The target was a Xanthomonas transcriptional regulator of a viral defense system, or possibly one domain of it: MGTLNLNRALRELAKQGGWAVSEATLRLMLGQTANTFRVQMKRATQAGDVQRLAPGLYQNPFLPPPAWALERLAARLRPDDFFYVSLESALSEYGRISQLPTRLTLVTTGSPYVFETPLGVIEFNRGKRSFAELQPRLTFVPERKIYVASEALALEDLNLAGRNLDLVLPEEED

The starting design was a 79-residue minibinder: MSEEIKEFKVEEVDSPEEALEKMEKTVKENPDRSSIFFILDGPEGEPLGQVLVPPNSAQESLENKVKGVKVGRVRFKAY

Predicted structure:
């Protein structure tokens, strides 16, 4: 009976585009206390019926994740902070790093943190530049609804982080 | 620190057209500031994306940034 109610809630959310769903929403739909809900979800994740993406956030088994799901997850994890793609992730997009990045690297106005998720690692690095400086150095990518640092900004951010500079391919000169 | 962040009332709207109207009004009322809009969508009003709007942005640019959003809820911060 409880598993049937969970699946019904998840299918309804899937119809509405909910590929990742919160504990708060599911608990409200199911009429469950936090304790009852978390026991249910622990059993469901151990059985492989759902996957926990982050504290209080679950992947909906009835709707595949969207394109760029890791970036969408980052926005979900930091809903109140501005961030942009930079560092290794941005440099890889420009072809300046031949090694495939192992994580999504972001610079944020919020606190730094590394989220290890089943979809990948999301690394938030604290940036201190003003938005006036950032505006002309960021590119909005409409299909992703996210900002990506210019190549120069991404390199500056990497240099400030003090890492992987040896992986950056030199600019070509004739 | 650089800019002082001014966070104004968060407004949630239930249509993309109303969201665009609110964003355009906000930009017009703050012409010399950068604005950040947090676009919310989906069944939980979850964050979909972020929009940084430079001063005096063209309206066409705003429409392209909200294209495809069904619910059109936004939160606003001005800087």

The site on the target combined a helical stretch bearing Arg72 and Arg76, a loop running from Pro79 through Asp80 and Asp81 to Phe82, and an aromatic surface that included Phe131, Phe140 and Tyr147, with Lys145 nearby. The binder laid the strand containing its Gln50 and Leu52 across this site, while a loop reached toward the target's Ser22 and Thr25. All structures and binding outcomes here were computational predictions, not experimental measurements. Each mutant was compared with the template, the best design up to that point, which at first was the starting design.

The mutant S2Q/E46I was far inferior by the score. The binder's Glu46, in a loop, had rested against the target's Arg76, whereas Ser2 had made no lasting contact. The mutant could not be placed on the target with confidence. Losing a carboxylate beside an arginine was a plausible cause, although the two mutations were not separated.

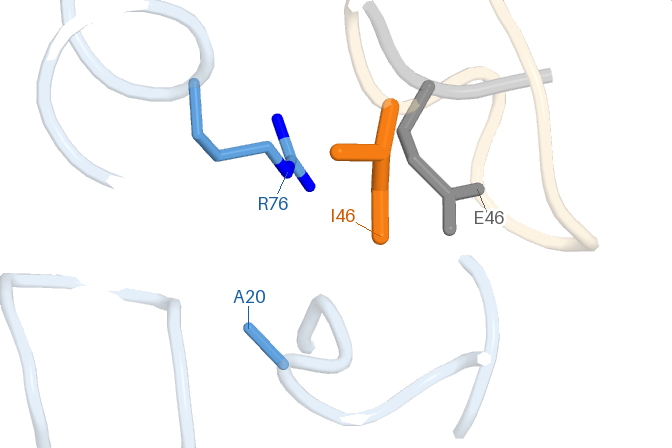
E46I near the target's Ala20 and Arg76, with the old side chain in gray, the new one in orange and target residues in blue. Only one of the repeated predictions is pictured each time, with dashes for its possible hydrogen bonds; the text counts only contacts that most of the models share.

E44D proved far superior by the score and became the template. The binder's loop residue Glu44 had packed against the target's Val21, Ser22 and Thr25, hydrogen-bonded to the last two and formed a salt bridge with Arg76. Aspartate, one methylene shorter, only grazed Thr25 and Arg76. The binder shifted as well: its Ile36 left Phe82 and Phe131, while its Phe37 settled on Asp81 and Phe82 and its Ser35 met Phe131. The glutamate's attractive local contacts may therefore have held the binder in a poorer overall position.

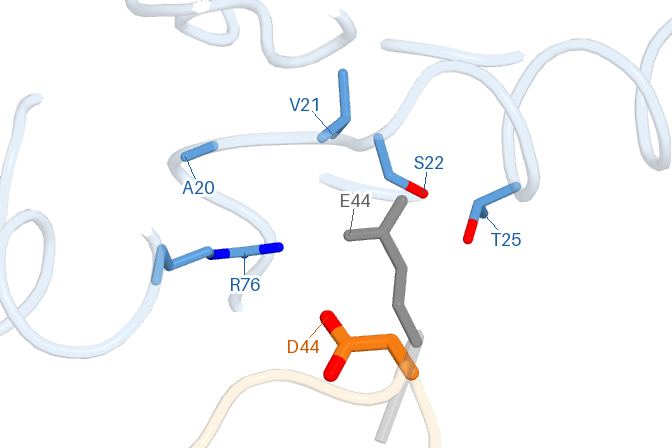
E44D beside the target's Val21, Ser22, Thr25 and Arg76.

With F37I/E46V, the result was far inferior. The binder's strand residue Ile37 touched Phe82 and Phe131 but no longer Asp81. Val46 made no steady contact, where Glu46 had formed salt bridges with both Arg72 and Arg76, and the binder's Gln50 lost its hydrogen bond to the backbone of Phe83. Removing either the flat ring or the charge could have been responsible.

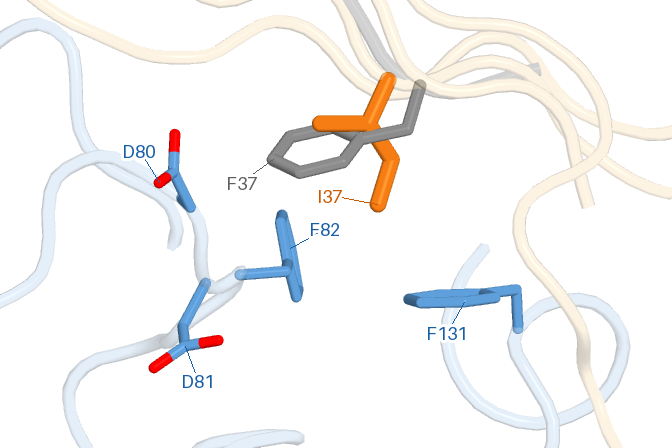
F37I with the target's Asp80, Asp81, Phe82 and Phe131.

F37Y/R75A also scored far below the template, and yielded no reliable model of the complex. It added a hydroxyl to the ring lying on Asp81 and Phe82, and removed the binder's Arg75, a strand residue that had paired with Asp80 and hydrogen-bonded to the Pro79 backbone. Alanine could supply neither interaction, but the tyrosine may have contributed too.

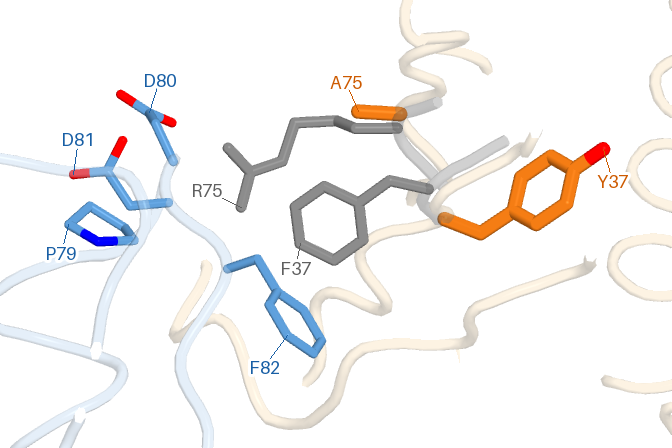
F37Y/R75A, laid onto the template's pose, with the target's Pro79, Asp80, Asp81 and Phe82.

The score ranked F37S/K65R as far inferior, and its binding position was again uncertain. Serine offered little of the surface that Phe37 had presented to the target, while arginine replaced a helical lysine that had leaned on Phe140. Three substitutions of Phe37 had now accompanied large losses, suggesting that this ring mattered, though each came with a second mutation.

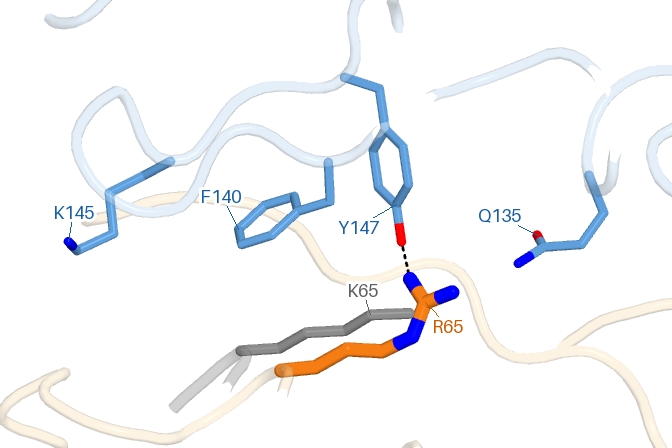
K65R near the target's Phe140, Lys145 and Tyr147.

K65H/K67E was superior by the score, and both mutations were carried forward. His65 kept the lysine's contact with Phe140 and added packing and a hydrogen bond with the target's Tyr147, as suits a ring that is both flat and polar. In the following loop, Glu67 retained the backbone hydrogen bond to Lys145. Elsewhere the binder's Phe8 reached Asp80, while Glu46 lost its salt bridge to Arg72. The histidine offered the more visible explanation, but replacing two positive charges near Lys145, one with a negative charge, may also have helped.

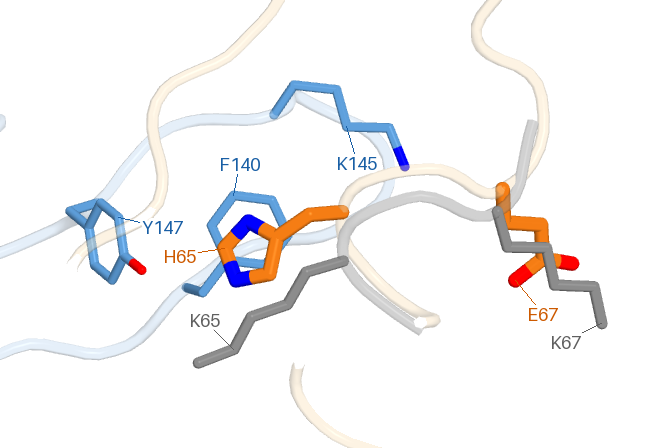
K65H/K67E with the target's Phe140, Lys145 and Tyr147.

V51Y/L52H was far inferior by the score. On the binder's central strand, Val51 had only brushed Tyr147, but Leu52 had nestled among Phe82, Phe131, Gln135 and Tyr147, with a backbone hydrogen bond to the last. No dependable pose emerged for the mutant. A polar histidine probably suited this largely aromatic pocket poorly, and the bulky tyrosine may have added strain.

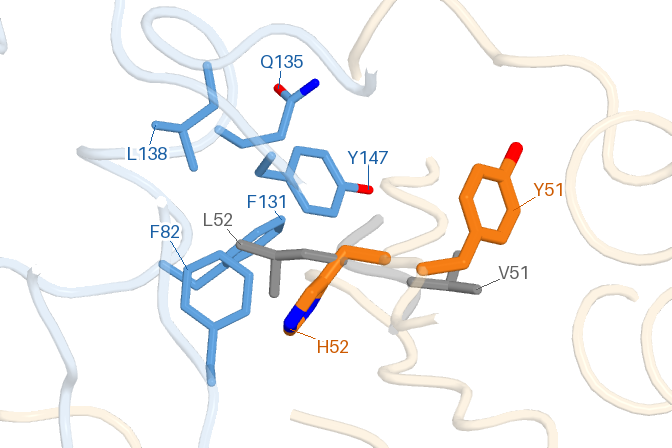
V51Y/L52H among the target's Phe82, Phe131, Gln135, Leu138 and Tyr147.

The reversion D44E gave a far inferior score. Glutamate recovered hydrogen bonds to Thr25 and the Ser22 backbone, along with its salt bridge to Arg76. The binder moved again, so that Ile36 displaced Phe37 from Phe82 and Phe131. This single mutation supported the inference that the seating of the whole binder outweighed the contacts of one loop.

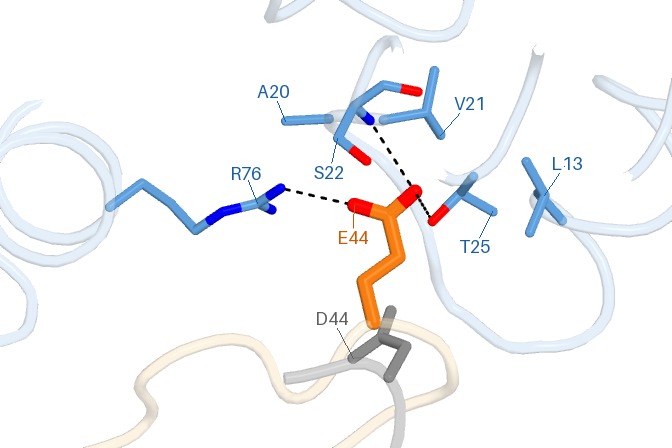
D44E beside the target's Val21, Ser22, Thr25 and Arg76.

S35L/D44E likewise fell far short of the template. Glu44 made much the same contacts, and Ile36 again took the place of Phe37. Leu35 did not keep the serine's contact with Phe131, and the binder's Glu7 came close to the like-charged Asp80. Since D44E alone had caused a large loss, little could be concluded about the leucine.

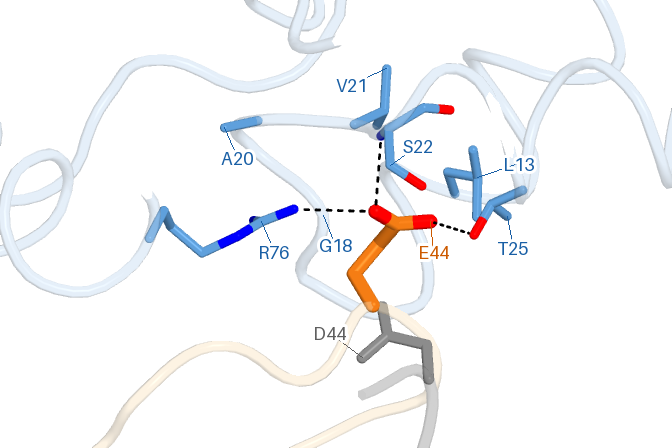
D44E, in the double mutant, with the target's Val21, Ser22, Thr25 and Arg76.

By the score, P47G was far inferior. The binder's loop residue Pro47 had packed against Ala75, Arg76 and Pro79, whereas glycine only skimmed Arg72 and Arg76. The pose shifted, with Ile36 moving onto Phe82 and Phe37 coming off it. Proline supplies both a nonpolar ring and a restrained backbone, and either may have helped to seat the binder.

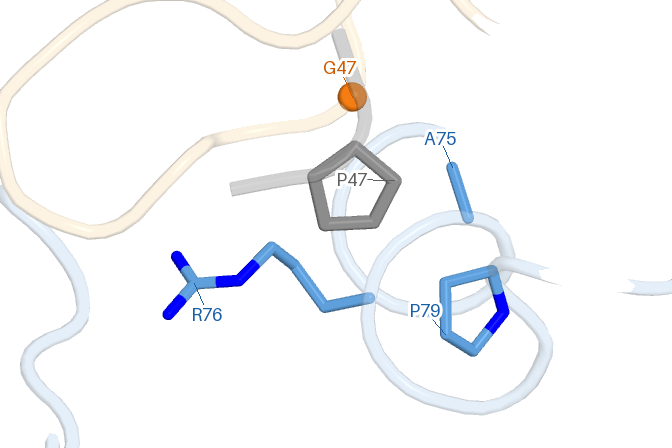
P47G against the target's Ala75, Arg76 and Pro79.

V27M/G49T ranked superior and became the next template. Position 27, in the binder's first helix, had no steady target contact before or after. On the central strand, Thr49 packed against the target's Lys145, where glycine had made no lasting contact. Threonine also favors strand conformations more than glycine does, so it was the likelier contributor, although an effect of methionine on the fold could not be excluded.

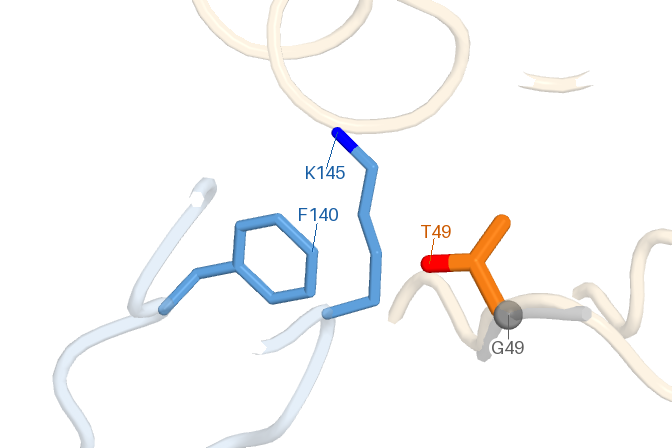
G49T near the target's Phe140 and Lys145.

The mutant L48F/R75H came out far inferior. Phe48, on the central strand, preserved the backbone hydrogen bond to Arg72 and gained nothing from its ring. His75, shorter than arginine and mostly uncharged, lost both the Asp80 salt bridge and the bond to Pro79. Contacts from the binder's Phe8, Glu46 and Pro47 also lapsed, while Asp44 acquired hydrogen bonds to Ser22. As with F37Y/R75A, the missing arginine was a likely but unproven cause.

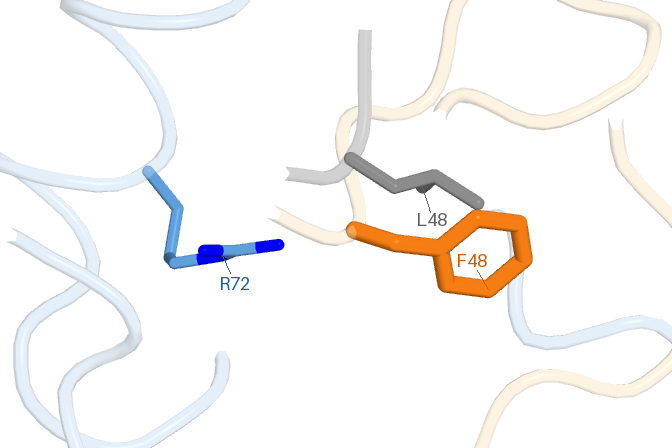
L48F beside the target's Arg72.

P31K/N64E was about equal to the template by the score and was not retained. The binder's loop position 31 stayed clear of the interface. In its second helix, Glu64 kept the asparagine's packing on Pro142 and backbone bond to Lys145, and also touched Phe140. Neither this contact nor new hydrogen bonds from the binder's Ser35 and Val53 to Gln135 brought a net predicted benefit.

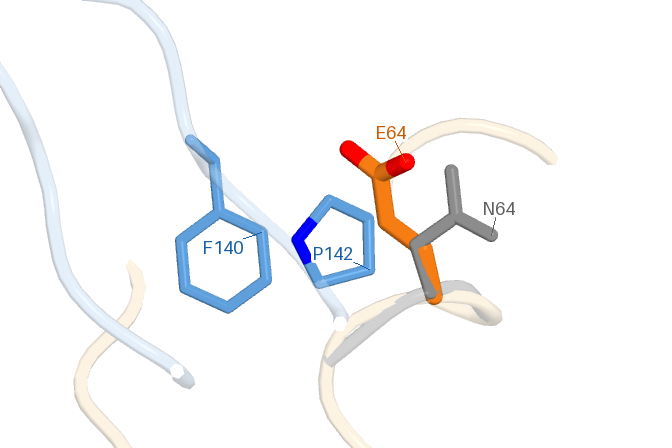
N64E with the target's Phe140 and Pro142.

V51H alone was far inferior by the score. Histidine formed a hydrogen bond to the target's Tyr147, which valine had scarcely reached, so the contacts did not explain the loss. Taken with V51Y/L52H, the result suggested that this strand position preferred a compact, branched side chain to a polar ring.

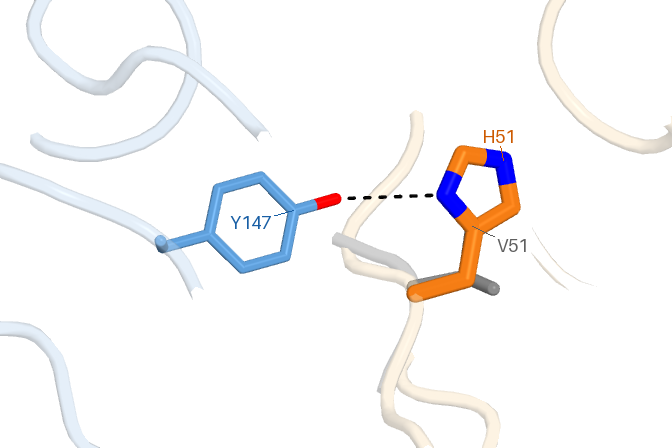
V51H beside the target's Tyr147.

E46Y/L52F scored as inferior, though less severely. Tyr46 packed on Ser22 and Arg76 but lacked the glutamate's charge. Phe52 kept all of the leucine's partners and extended to the target's Leu134 and Leu138. However, the binder's Phe37 lost contact with Phe131, and its Pro47 with Arg76.

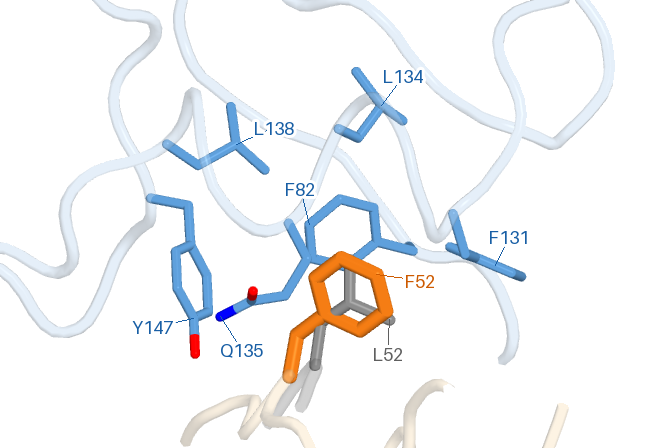
L52F, from E46Y/L52F, among the target's Phe82, Phe131, Leu134, Gln135, Leu138 and Tyr147.

L52F/E67D was similarly inferior by the score. Asp67 maintained the backbone bond to Lys145, and Phe52 again reached Leu134 while Phe37 again parted from Phe131. The recurrence suggested that the larger residue at 52 crowded the binder's other ring away from the target, although L52F was never examined alone.

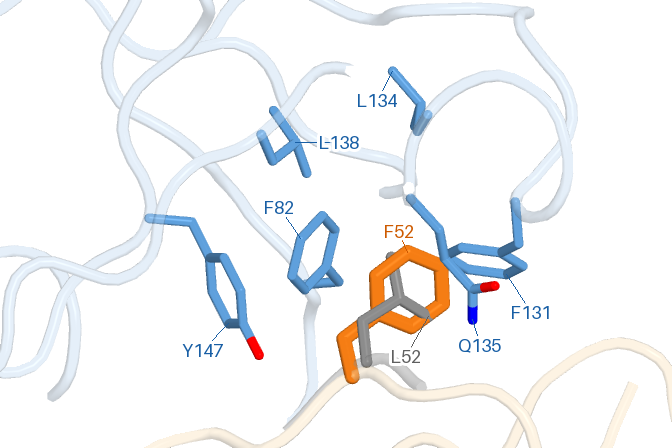
L52F, from L52F/E67D, among the target's Phe82, Phe131, Leu134, Gln135, Leu138 and Tyr147.

The best design overall carried V27M/E44D/G49T/K65H/K67E and was far superior to the starting design by the score, with a confidently predicted interface: MSEEIKEFKVEEVDSPEEALEKMEKTMKENPDRSSIFFILDGPDGEPLTQVLVPPNSAQESLENHVEGVKVGRVRFKAY

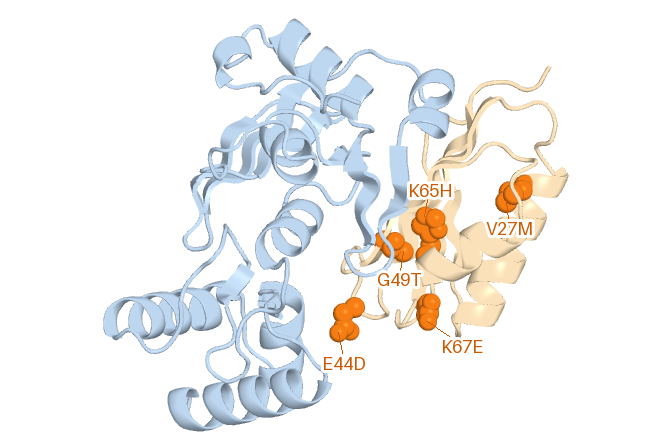
The final complex, with the target in pale blue, the binder in pale orange and side chains that differ from the start as orange spheres.

The predictions favored a binder that covered the target's Phe82 and Phe131 with a phenylalanine at 37 and a leucine at 52, beside a compact valine at 51. They favored an arginine at 75 facing Asp80, and a glutamate at 46 and a proline at 47 against Arg76. On the other flank, a histidine at 65 suited Phe140 and Tyr147, and a threonine at 49 suited Lys145. Hydrogen bonds to the target's backbone from Gln50, and from the binder's backbone at 48, 52, 64 and 67, completed the modelled interface. Among these preferences, those at 44, 47 and 51 rested on single mutations, and the rest on paired ones or on contacts alone.

The predictions argued against rings at 51 or 52, glycine at 47, and the loss of charge at 46 or 75. At 44 they clearly preferred the short aspartate to a glutamate that reached Ser22 and Thr25. Against this target, additional local contacts did not improve predicted binding when they came at the cost of seating Phe37 on the aromatic surface.